# Substitutions at the interface of a nanobody with a DUF6508 protein

The starting design is a 120-residue nanobody that sits across loops and helices of its target, a DUF6508 domain-containing protein from Actinomycetes. Every structure and binding outcome here comes from a prediction, not a measurement.

Target sequence: MPDATWLEAFEAADALTAEDRDFAWGGGQKTESGAIQMPYPAYSDRVRQLYRSLPGASIDWMKWMRGNPLLSDPSLLTAAPIADAARLATVYTRGERFNDGVFGHALQDGSIDAIVGRLRTWFESER

Starting design: EVQLVESGGGLVQPGGSLTLSCAASGSVSSISIYAWYRQAPGKKRELVAGIYSSGSTYYMDSVKGRFTISRDNAKNSVYLQMNSLRAEDTAVYYCAAIEKLDIDTYKVYWGQGTLVTVSS

Predicted structure:
């Protein structure tokens, strides 16, 4: 990926506020038509920008995540191969498409921050 | 493309029960949510119940405790068990499959509907 793409991810992560990390849920209430919409995560523009800027890995992400200690302890990324940061990012970005809120919860528990931190260390010191 | 076929509708007395079924076919691996909507004569379509791929569920208030949504991933099917039926539950019930294309973008596929009539 070009350097500008990595810098976009770092800039998006640095721009996040506490309010961005404390996302709300929309829906579950009547619309103008009276219909009730399914609950959905009301992610901010800054959260959506970060989501779109993270790297993807071409893997079977559901198989890779099973029993993987990085999901329960993302601090292990510090010493992990850089490819594992991209793989873990894929778990959360692809997972959001199947379970609303997965990405937002990963922001709240520090997992996305750990991914961005590992990518930044690699970008600045290891490539 | 996803196709949805509902079945199980019919005439039932108040207090009775029905089970609606929805069989999904086509590109079903990308579906994140199945839901049941209903439309009574002269009214707009409303969400009744939904179920995420995680198994988490949502119900409109008037059906909580009476209706149960479930899914069978092996059969690509979703069910709505309707108990303690009331006249106001009379409607055409539609199965919906919802694909999340992006963090903020959804596509909805609709079935043709199945009629439920609750009448004494």
């Amino acid at each position: 990926m070009p350097d500008a793409t990595w810098l976009e991810a770092f800039e998006a992560a640095d721009a996040l506020t506490a309010e961005d990390r404390d996302f709300a849920w929309g829906g579950g209430q009547k619309t103008e038509s009276g219909a009730i919409q399914m609950p959905y995560p009301a992610y901010s523009d800054r959260v959506r920008q970060l989501y779109r800027s993270l790297p993807g890995a071409s893997i079977d992400w559901m198989k890779w995540m099973r029993g993987n200690p990085l999901l329960s302890d993302p601090s292990l990324l510090t010493a992990a191969p850089i490819a594992d940061a991209a793989r873990l990012a894929t778990v959360y970005t692809r997972g959001e498409r199947f379970n609303d809120g997965v990405f937002g919860h990963a922001l709240q528990d520090g997992s996305i921050d750990a991914i961005v931190g590992r990518l930044r260390t690699w970008f600045e010191s290891e490539r | 493309e996803v196709q949805l076929v509902e079945s199980g509708g019919g005439l039932v007395q108040p207090g009775g029960s029905l089970t609606l079924s929805c069989a999904a076919s086509g590109s079903v691996s990308s579906i994140s949510i199945y839901a049941w909507y209903r439309q009574a004569p002269g009214k707009k379509r409303e969400l009744v119940a939904g179920i995420y791929s995680s198994g988490s569920t949502y119900y409109m208030d008037s059906v909580k405790g009476r209706f149960t949504i479930s899914r069978d991933n092996a059969k690509n099917s979703v069910y709505l068990q309707m108990n303690s039926l009331r006249a106001e539950d009379t409607a055409v019930y539609y199965c919906a499959a919802i694909e999340k294309l992006d963090i903020d973008t959804y596509k909805v596929y609709w079935g043709q509907g199945t009629l439920v009539t609750v009448s004494s």

Numbering is sequential along each chain and follows no antibody scheme. In the binder's first complementarity-determining region (CDR1), Ser32 and Ile33 rest against target Phe98 and Met38. CDR2 spans the target's Met38–Pro39 and Phe98–Asp100 stretches. CDR3 pairs Lys100 with target Glu96 and Asp100, and sets Asp102, Ile103 and Asp104 against the helix bearing target Arg48 and Arg52. Each variant is made from, and compared with, the best design so far, called the parent sequence.

## 1. Glycine 50 to aspartate

With glycine 50 changed to aspartate, predicted binding is greatly weakened relative to the parent sequence. Binder Gly50, in CDR2, only grazes target Met38, and the variant cannot be placed reliably. A charged side chain probably fits poorly beside this nonpolar methionine.

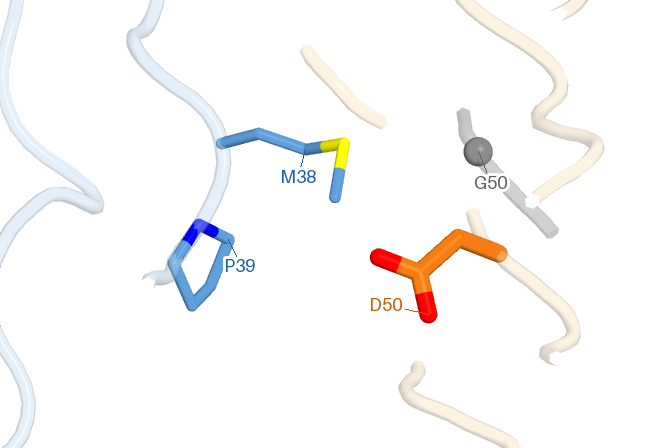
Glycine 50 to aspartate near target Met38 and Pro39, with the old residue gray, the new orange and the target blue. Throughout, dashed lines are the polar contacts of just the one model drawn; the description keeps to bonds found in a majority of the models.

## 2. Substitutions at 30, 54 and 103

A variant combining serine 30 to methionine, serine 54 to tyrosine and isoleucine 103 to aspartate is expected to bind far less avidly. In the parent sequence, Ser30 brushes target Phe98, the Ser54 backbone hydrogen-bonds to target Asn99, and Ile103 nestles among target Tyr43, Arg48 and Tyr51. No dependable pose emerges. Losing the isoleucine's nonpolar packing is a plausible cause, but the three effects cannot be separated.

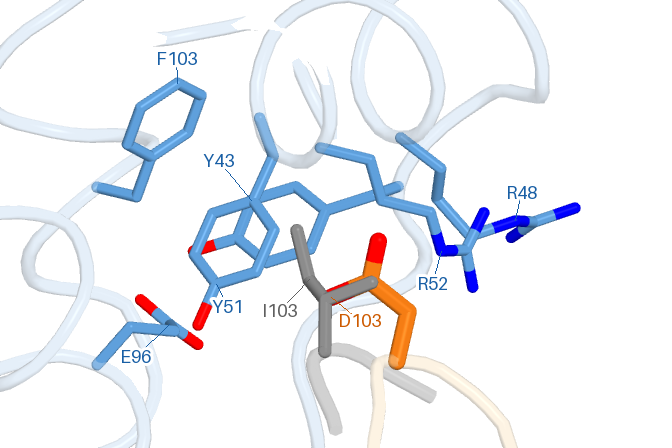
Isoleucine 103 to aspartate, overlaid on the earlier pose, with target Tyr43, Arg48 and Tyr51.

## 3. Lysine 100 to glutamate

The lysine 100 to glutamate variant shows sharply reduced predicted binding. Binder Lys100 forms salt bridges with target Glu96 and Asp100, while its backbone hydrogen-bonds to target Arg97. The variant's placement is uncertain, but a carboxylate here would presumably turn both attractions into repulsions.

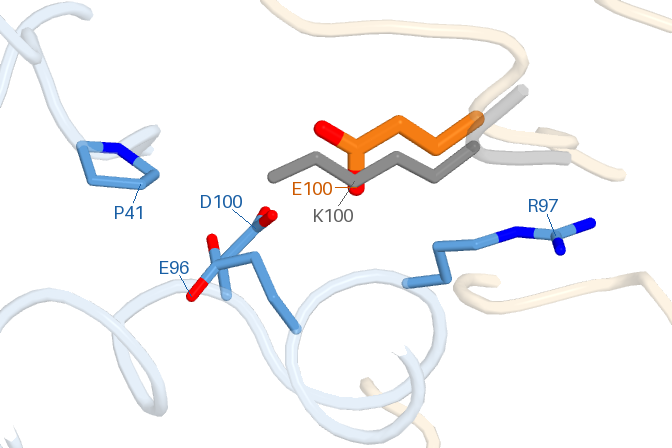
Lysine 100 to glutamate, overlaid on the earlier pose, with target Glu96, Arg97 and Asp100.

## 4. Serine 54 to isoleucine

After substitution of serine 54 to isoleucine, the nanobody is predicted to bind about as before. Packing against target Asn99 replaces a backbone hydrogen bond to it, and binder Leu47 loses contact with target Ile36. The exchange appears roughly even, and the parent sequence is kept.

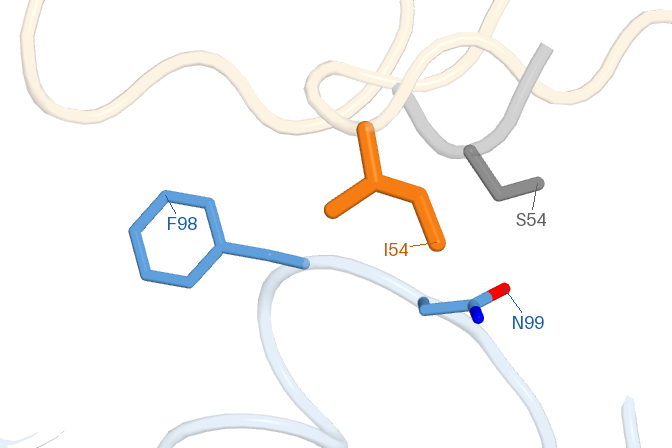
Serine 54 to isoleucine beside target Phe98 and Asn99.

## 5. Substitutions at 51, 53 and 54

With isoleucine 51 changed to arginine, serine 53 to leucine and serine 54 to threonine, computed binding is essentially unchanged. Binder Ile51 skims target Met38, whereas Arg51 finds no lasting partner. Binder Leu53 and Thr54 lean on target Phe98 and Asn99, respectively, in place of hydrogen bonds. Packing may compensate for the lost bonds, but none of these substitutions is retained.

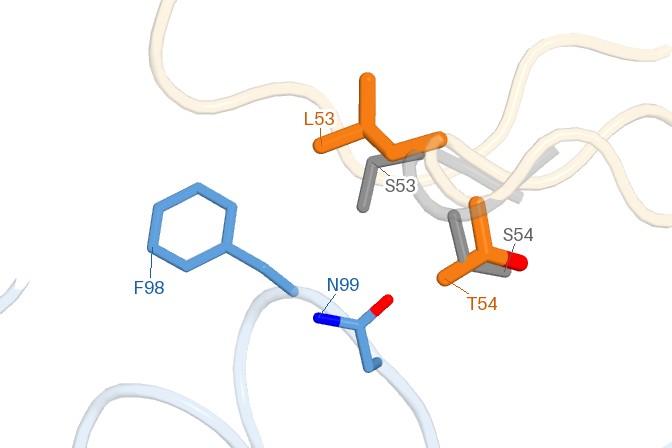
Serine 54 to threonine and serine 53 to leucine, with target Phe98 and Asn99.

## 6. Tyrosine 58 to isoleucine

The tyrosine 58 to isoleucine variant is expected to bind about as well as the parent sequence, which stays in place. Binder Ile58 still covers target Met38 and Pro39 but loses the tyrosine's contact with target Gly28, including a hydrogen bond to its backbone. Binder Lys44 also leaves target Ser33. These lost contacts seem dispensable.

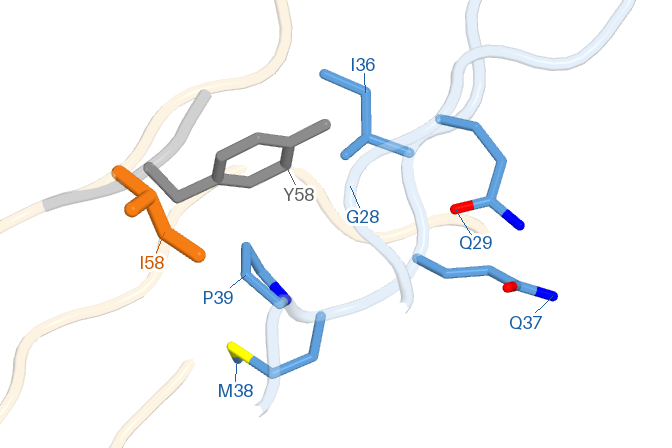
Tyrosine 58 to isoleucine, with target Gly28, Met38 and Pro39.

## 7. Substitutions at 30, 32 and 100

Combining serine 30 to valine, serine 32 to isoleucine and lysine 100 to asparagine gives greatly reduced modelled binding. Both binder serines lie by target Phe98, and the variant has no trustworthy pose. Neutral asparagine cannot reproduce the lysine's salt bridges to target Glu96 and Asp100. That reading agrees with variant 3, although the enlarged CDR1 side chains may also contribute.

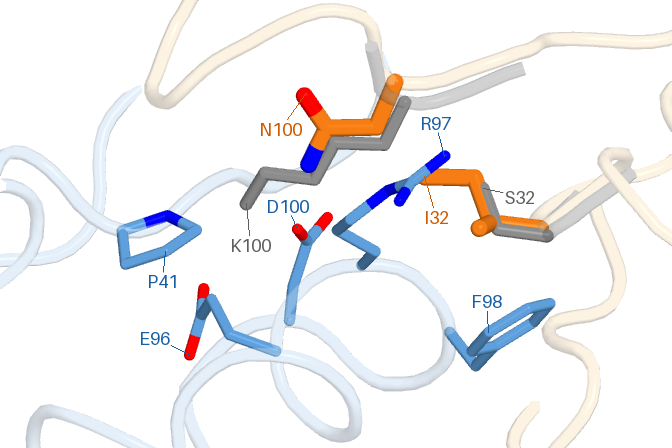
Lysine 100 to asparagine and serine 32 to isoleucine, overlaid on the earlier pose, with target Glu96, Phe98 and Asp100.

## 8. Leucine 101 to glutamate

On changing leucine 101 to glutamate, the nanobody is predicted to bind less readily. Binder Leu101 makes only a glancing contact with target Arg97, and the variant's position is unresolved, so the contacts do not explain the loss. A nearby arginine evidently does not guarantee that an acid will help.

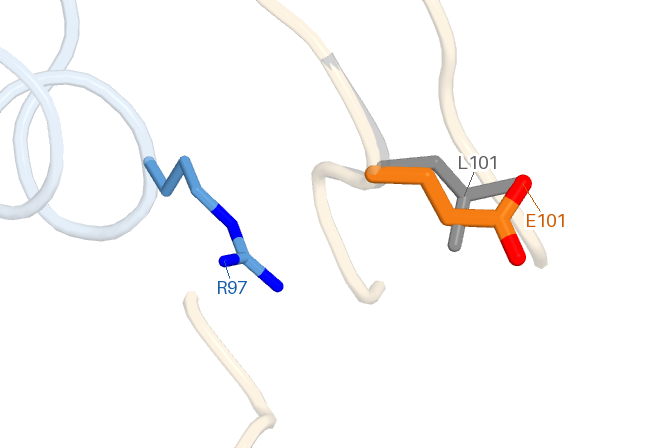
Leucine 101 to glutamate near target Arg97.

## 9. Isoleucine 33 to serine

With isoleucine 33 changed to serine, predicted binding is improved. Binder Ser33 keeps the contact with target Met38 and adds a hydrogen bond to target Tyr40, against which binder Tyr106 now also rests. Binder Lys44, Leu47 and Tyr52 lose contacts with target Ser33, Ile36 and Asp100, respectively. A small hydroxyl-bearing side chain may suit this target loop better than a branched hydrocarbon. The variant becomes the parent sequence.

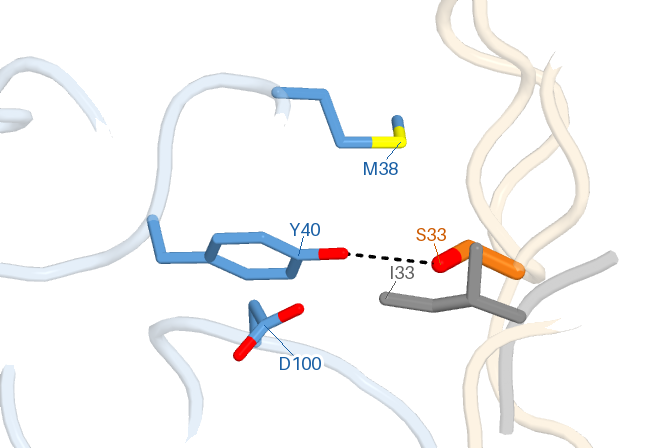
Isoleucine 33 to serine, with target Met38, Tyr40 and Asp100.

## 10. Substitutions at 52, 58 and 106

A variant carrying tyrosine 52 to leucine, tyrosine 58 to tryptophan and tyrosine 106 to histidine is expected to bind far less avidly. Binder Tyr52 lies against target Trp25 and Met38 and hydrogen-bonds to the backbone of target Pro39, a residue that binder Tyr58 also touches. Binder Tyr106 contacts target Tyr40 and hydrogen-bonds to target Asp100. The variant cannot be positioned with confidence. Losing two bonded hydroxyls could explain this, but no substitution is isolated.

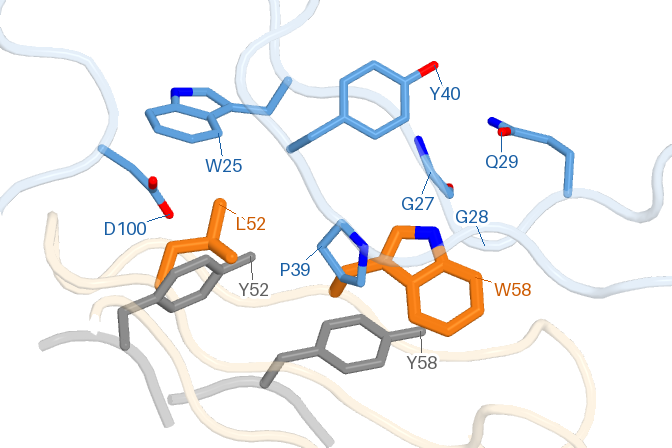
Tyrosine 52 to leucine and tyrosine 58 to tryptophan, with target Trp25, Gly28, Pro39 and Asp100.

## 11. Isoleucine 103 to methionine

The isoleucine 103 to methionine variant shows reduced predicted binding. Binder Met103 retains target Tyr43, Arg48 and Tyr51 and even reaches target Phe103, so the contacts alone do not account for the decline. A branched, less flexible side chain may fit this site at a lower cost in conformational freedom.

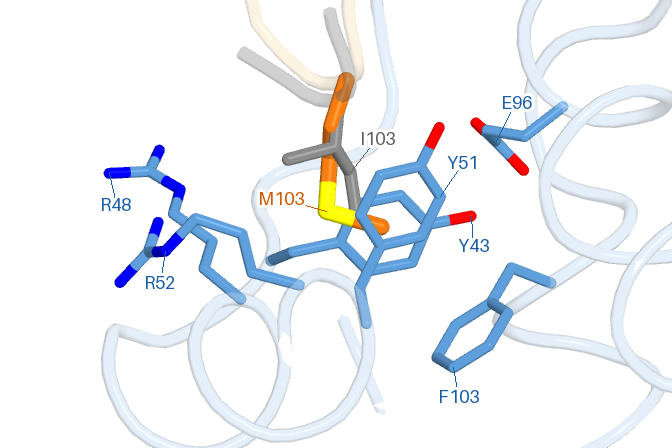
Isoleucine 103 to methionine among target Tyr43, Arg48, Tyr51 and Phe103.

## 12. Serine 32 to tryptophan

After substitution of serine 32 to tryptophan, the nanobody is predicted to bind much less readily. Binder Ser32 already abuts target Phe98, and the variant yields no reliable arrangement. Although aromatic rings can stack favorably, there is probably too little room here for an indole.

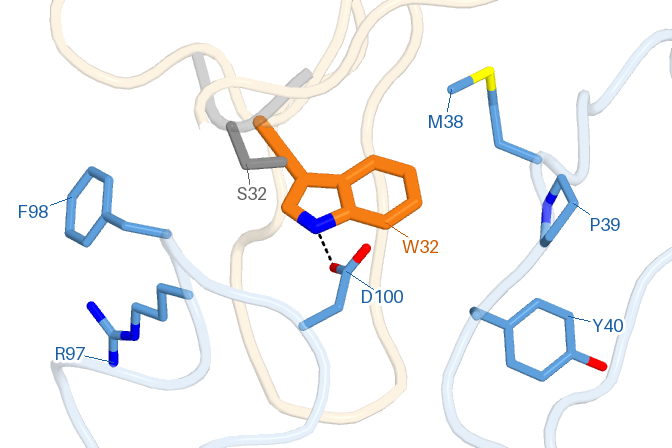
Serine 32 to tryptophan, with target Tyr40, Arg97 and Phe98.

## 13. Substitutions at 32, 53 and 101

With serine 32 changed to glycine, serine 53 to glycine and leucine 101 to proline, computed binding is improved. Binder Gly32 eases away from target Phe98, only brushing it and Arg97. Binder Gly53 makes a backbone-to-backbone hydrogen bond with target Phe98, replacing the serine's bonds to that backbone and to target Asn99. Binder Pro101, like the leucine, hardly meets target Arg97.

Elsewhere, binder Lys44, Tyr52 and Tyr58 regain interactions with target Ser33, Asp100 and Gly28, while binder Tyr37 parts from target Ala35. Removing two side chains may let the binder's loops settle around target Phe98, though this variant cannot apportion the gain. All three substitutions enter the parent sequence.

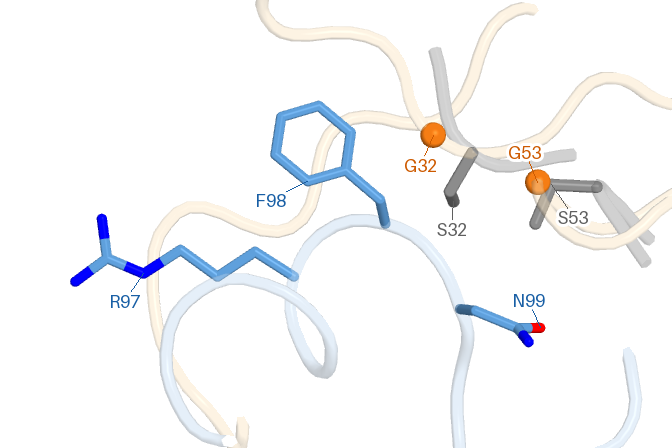
Serine 53 to glycine and serine 32 to glycine, with target Arg97, Phe98 and Asn99.

## 14. Proline 101 to leucine

The proline 101 to leucine variant is expected to bind about as well as the parent sequence. Either residue merely grazes target Arg97. This reversal suggests that the preceding gain comes from one or both glycines. The binder keeps Pro101.

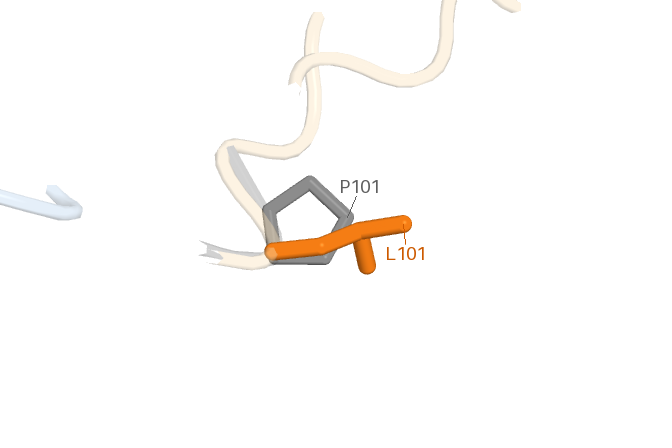
Proline 101 to leucine, with no target residue close enough to be drawn.

## 15. Aspartate 102 to asparagine

The aspartate 102 to asparagine variant shows greatly reduced predicted binding. Binder Asp102 forms a salt bridge with target Arg52, whereas Asn102 holds no stable contact. Binder Asp104 also loses its packing on target Arg48, and binder Tyr58 its bond to target Gly28. A new backbone hydrogen bond from binder Ile103 to target Arg48 and a contact between binder Tyr106 and target Gln37 do not compensate. Because aspartate and asparagine are nearly identical in size, the charge is probably what matters.

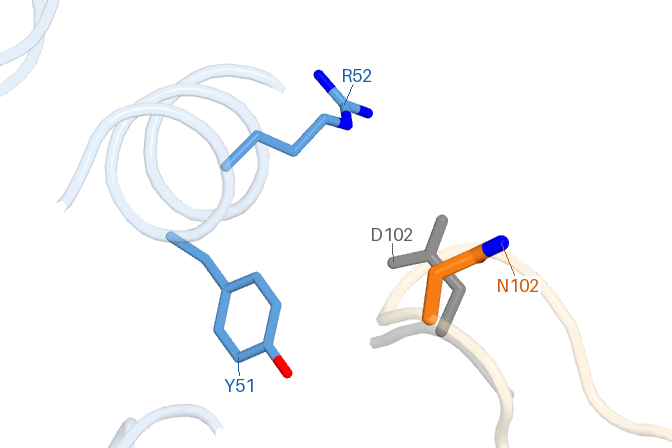
Aspartate 102 to asparagine beside target Tyr51 and Arg52.

## 16. Serine 54 to tyrosine

On changing serine 54 to tyrosine, the nanobody is predicted to bind more readily. Where the serine only hydrogen-bonds to target Asn99, binder Tyr54 spreads over target Phe98, Asn99 and Val102 and bonds to Asn99 through its backbone. Binder Gly53 and Lys100 gain backbone hydrogen bonds to target Asn99 and Arg97, while binder Lys44 releases target Ser33.

The ring plausibly reaches nonpolar surface that isoleucine and threonine miss, although those belong to variants of an earlier parent sequence. Tyr54 also occurs in variant 2, whose decline therefore probably reflects its other substitutions or its different background. Here the tyrosine is retained.

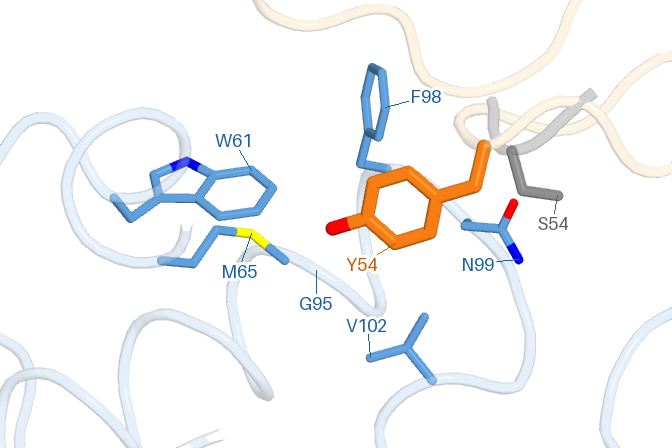
Serine 54 to tyrosine, with target Phe98, Asn99 and Val102.

## The resulting design and the target's preferences

Variant 16 is the best design overall, with a confidently modelled interface and far better predicted binding than the start. It carries serine 32 to glycine, isoleucine 33 to serine, serine 53 to glycine, serine 54 to tyrosine and leucine 101 to proline.

Final design: EVQLVESGGGLVQPGGSLTLSCAASGSVSSIGSYAWYRQAPGKKRELVAGIYGYGSTYYMDSVKGRFTISRDNAKNSVYLQMNSLRAEDTAVYYCAAIEKPDIDTYKVYWGQGTLVTVSS

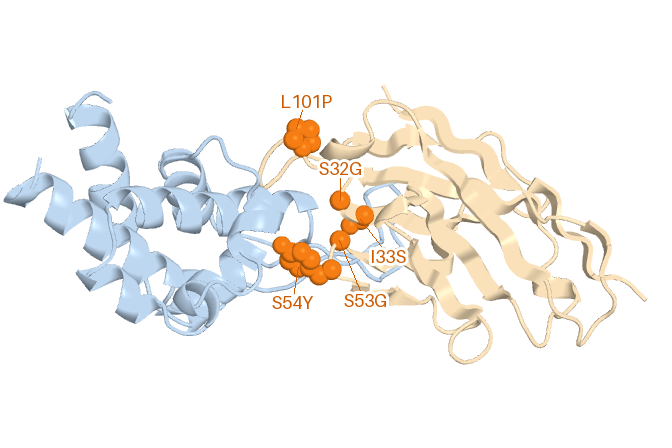
The final complex, with the target pale blue, the binder pale orange and side chains that differ from the start as orange spheres.

In CDR3, the predictions favor complementary charges: a positive Lys100 facing target Glu96 and Asp100, and a negative Asp102 facing target Arg52. Binder Asp104 bridges target Arg48 and Arg52, though it is never varied. Between the aspartates, a branched, nonpolar Ile103 is preferred against target Tyr43, Arg48 and Tyr51.

Around target Phe98, the predictions favor glycines at binder positions 32 and 53, tested only together, and a tyrosine ring at 54. Beside target Met38, they favor a small serine at binder position 33, although its hydrogen bond to target Tyr40 is absent from the final model. Binder Tyr52 and Tyr106 supply both packing and hydrogen bonds and seem worth keeping, whereas position 58 accepts isoleucine and position 101 either leucine or proline.

The predictions argue against reversing or removing the charge at binder position 100, neutralizing 102, introducing acids at 50 or 101, exchanging Ile103 for methionine and placing a bulky ring at 32.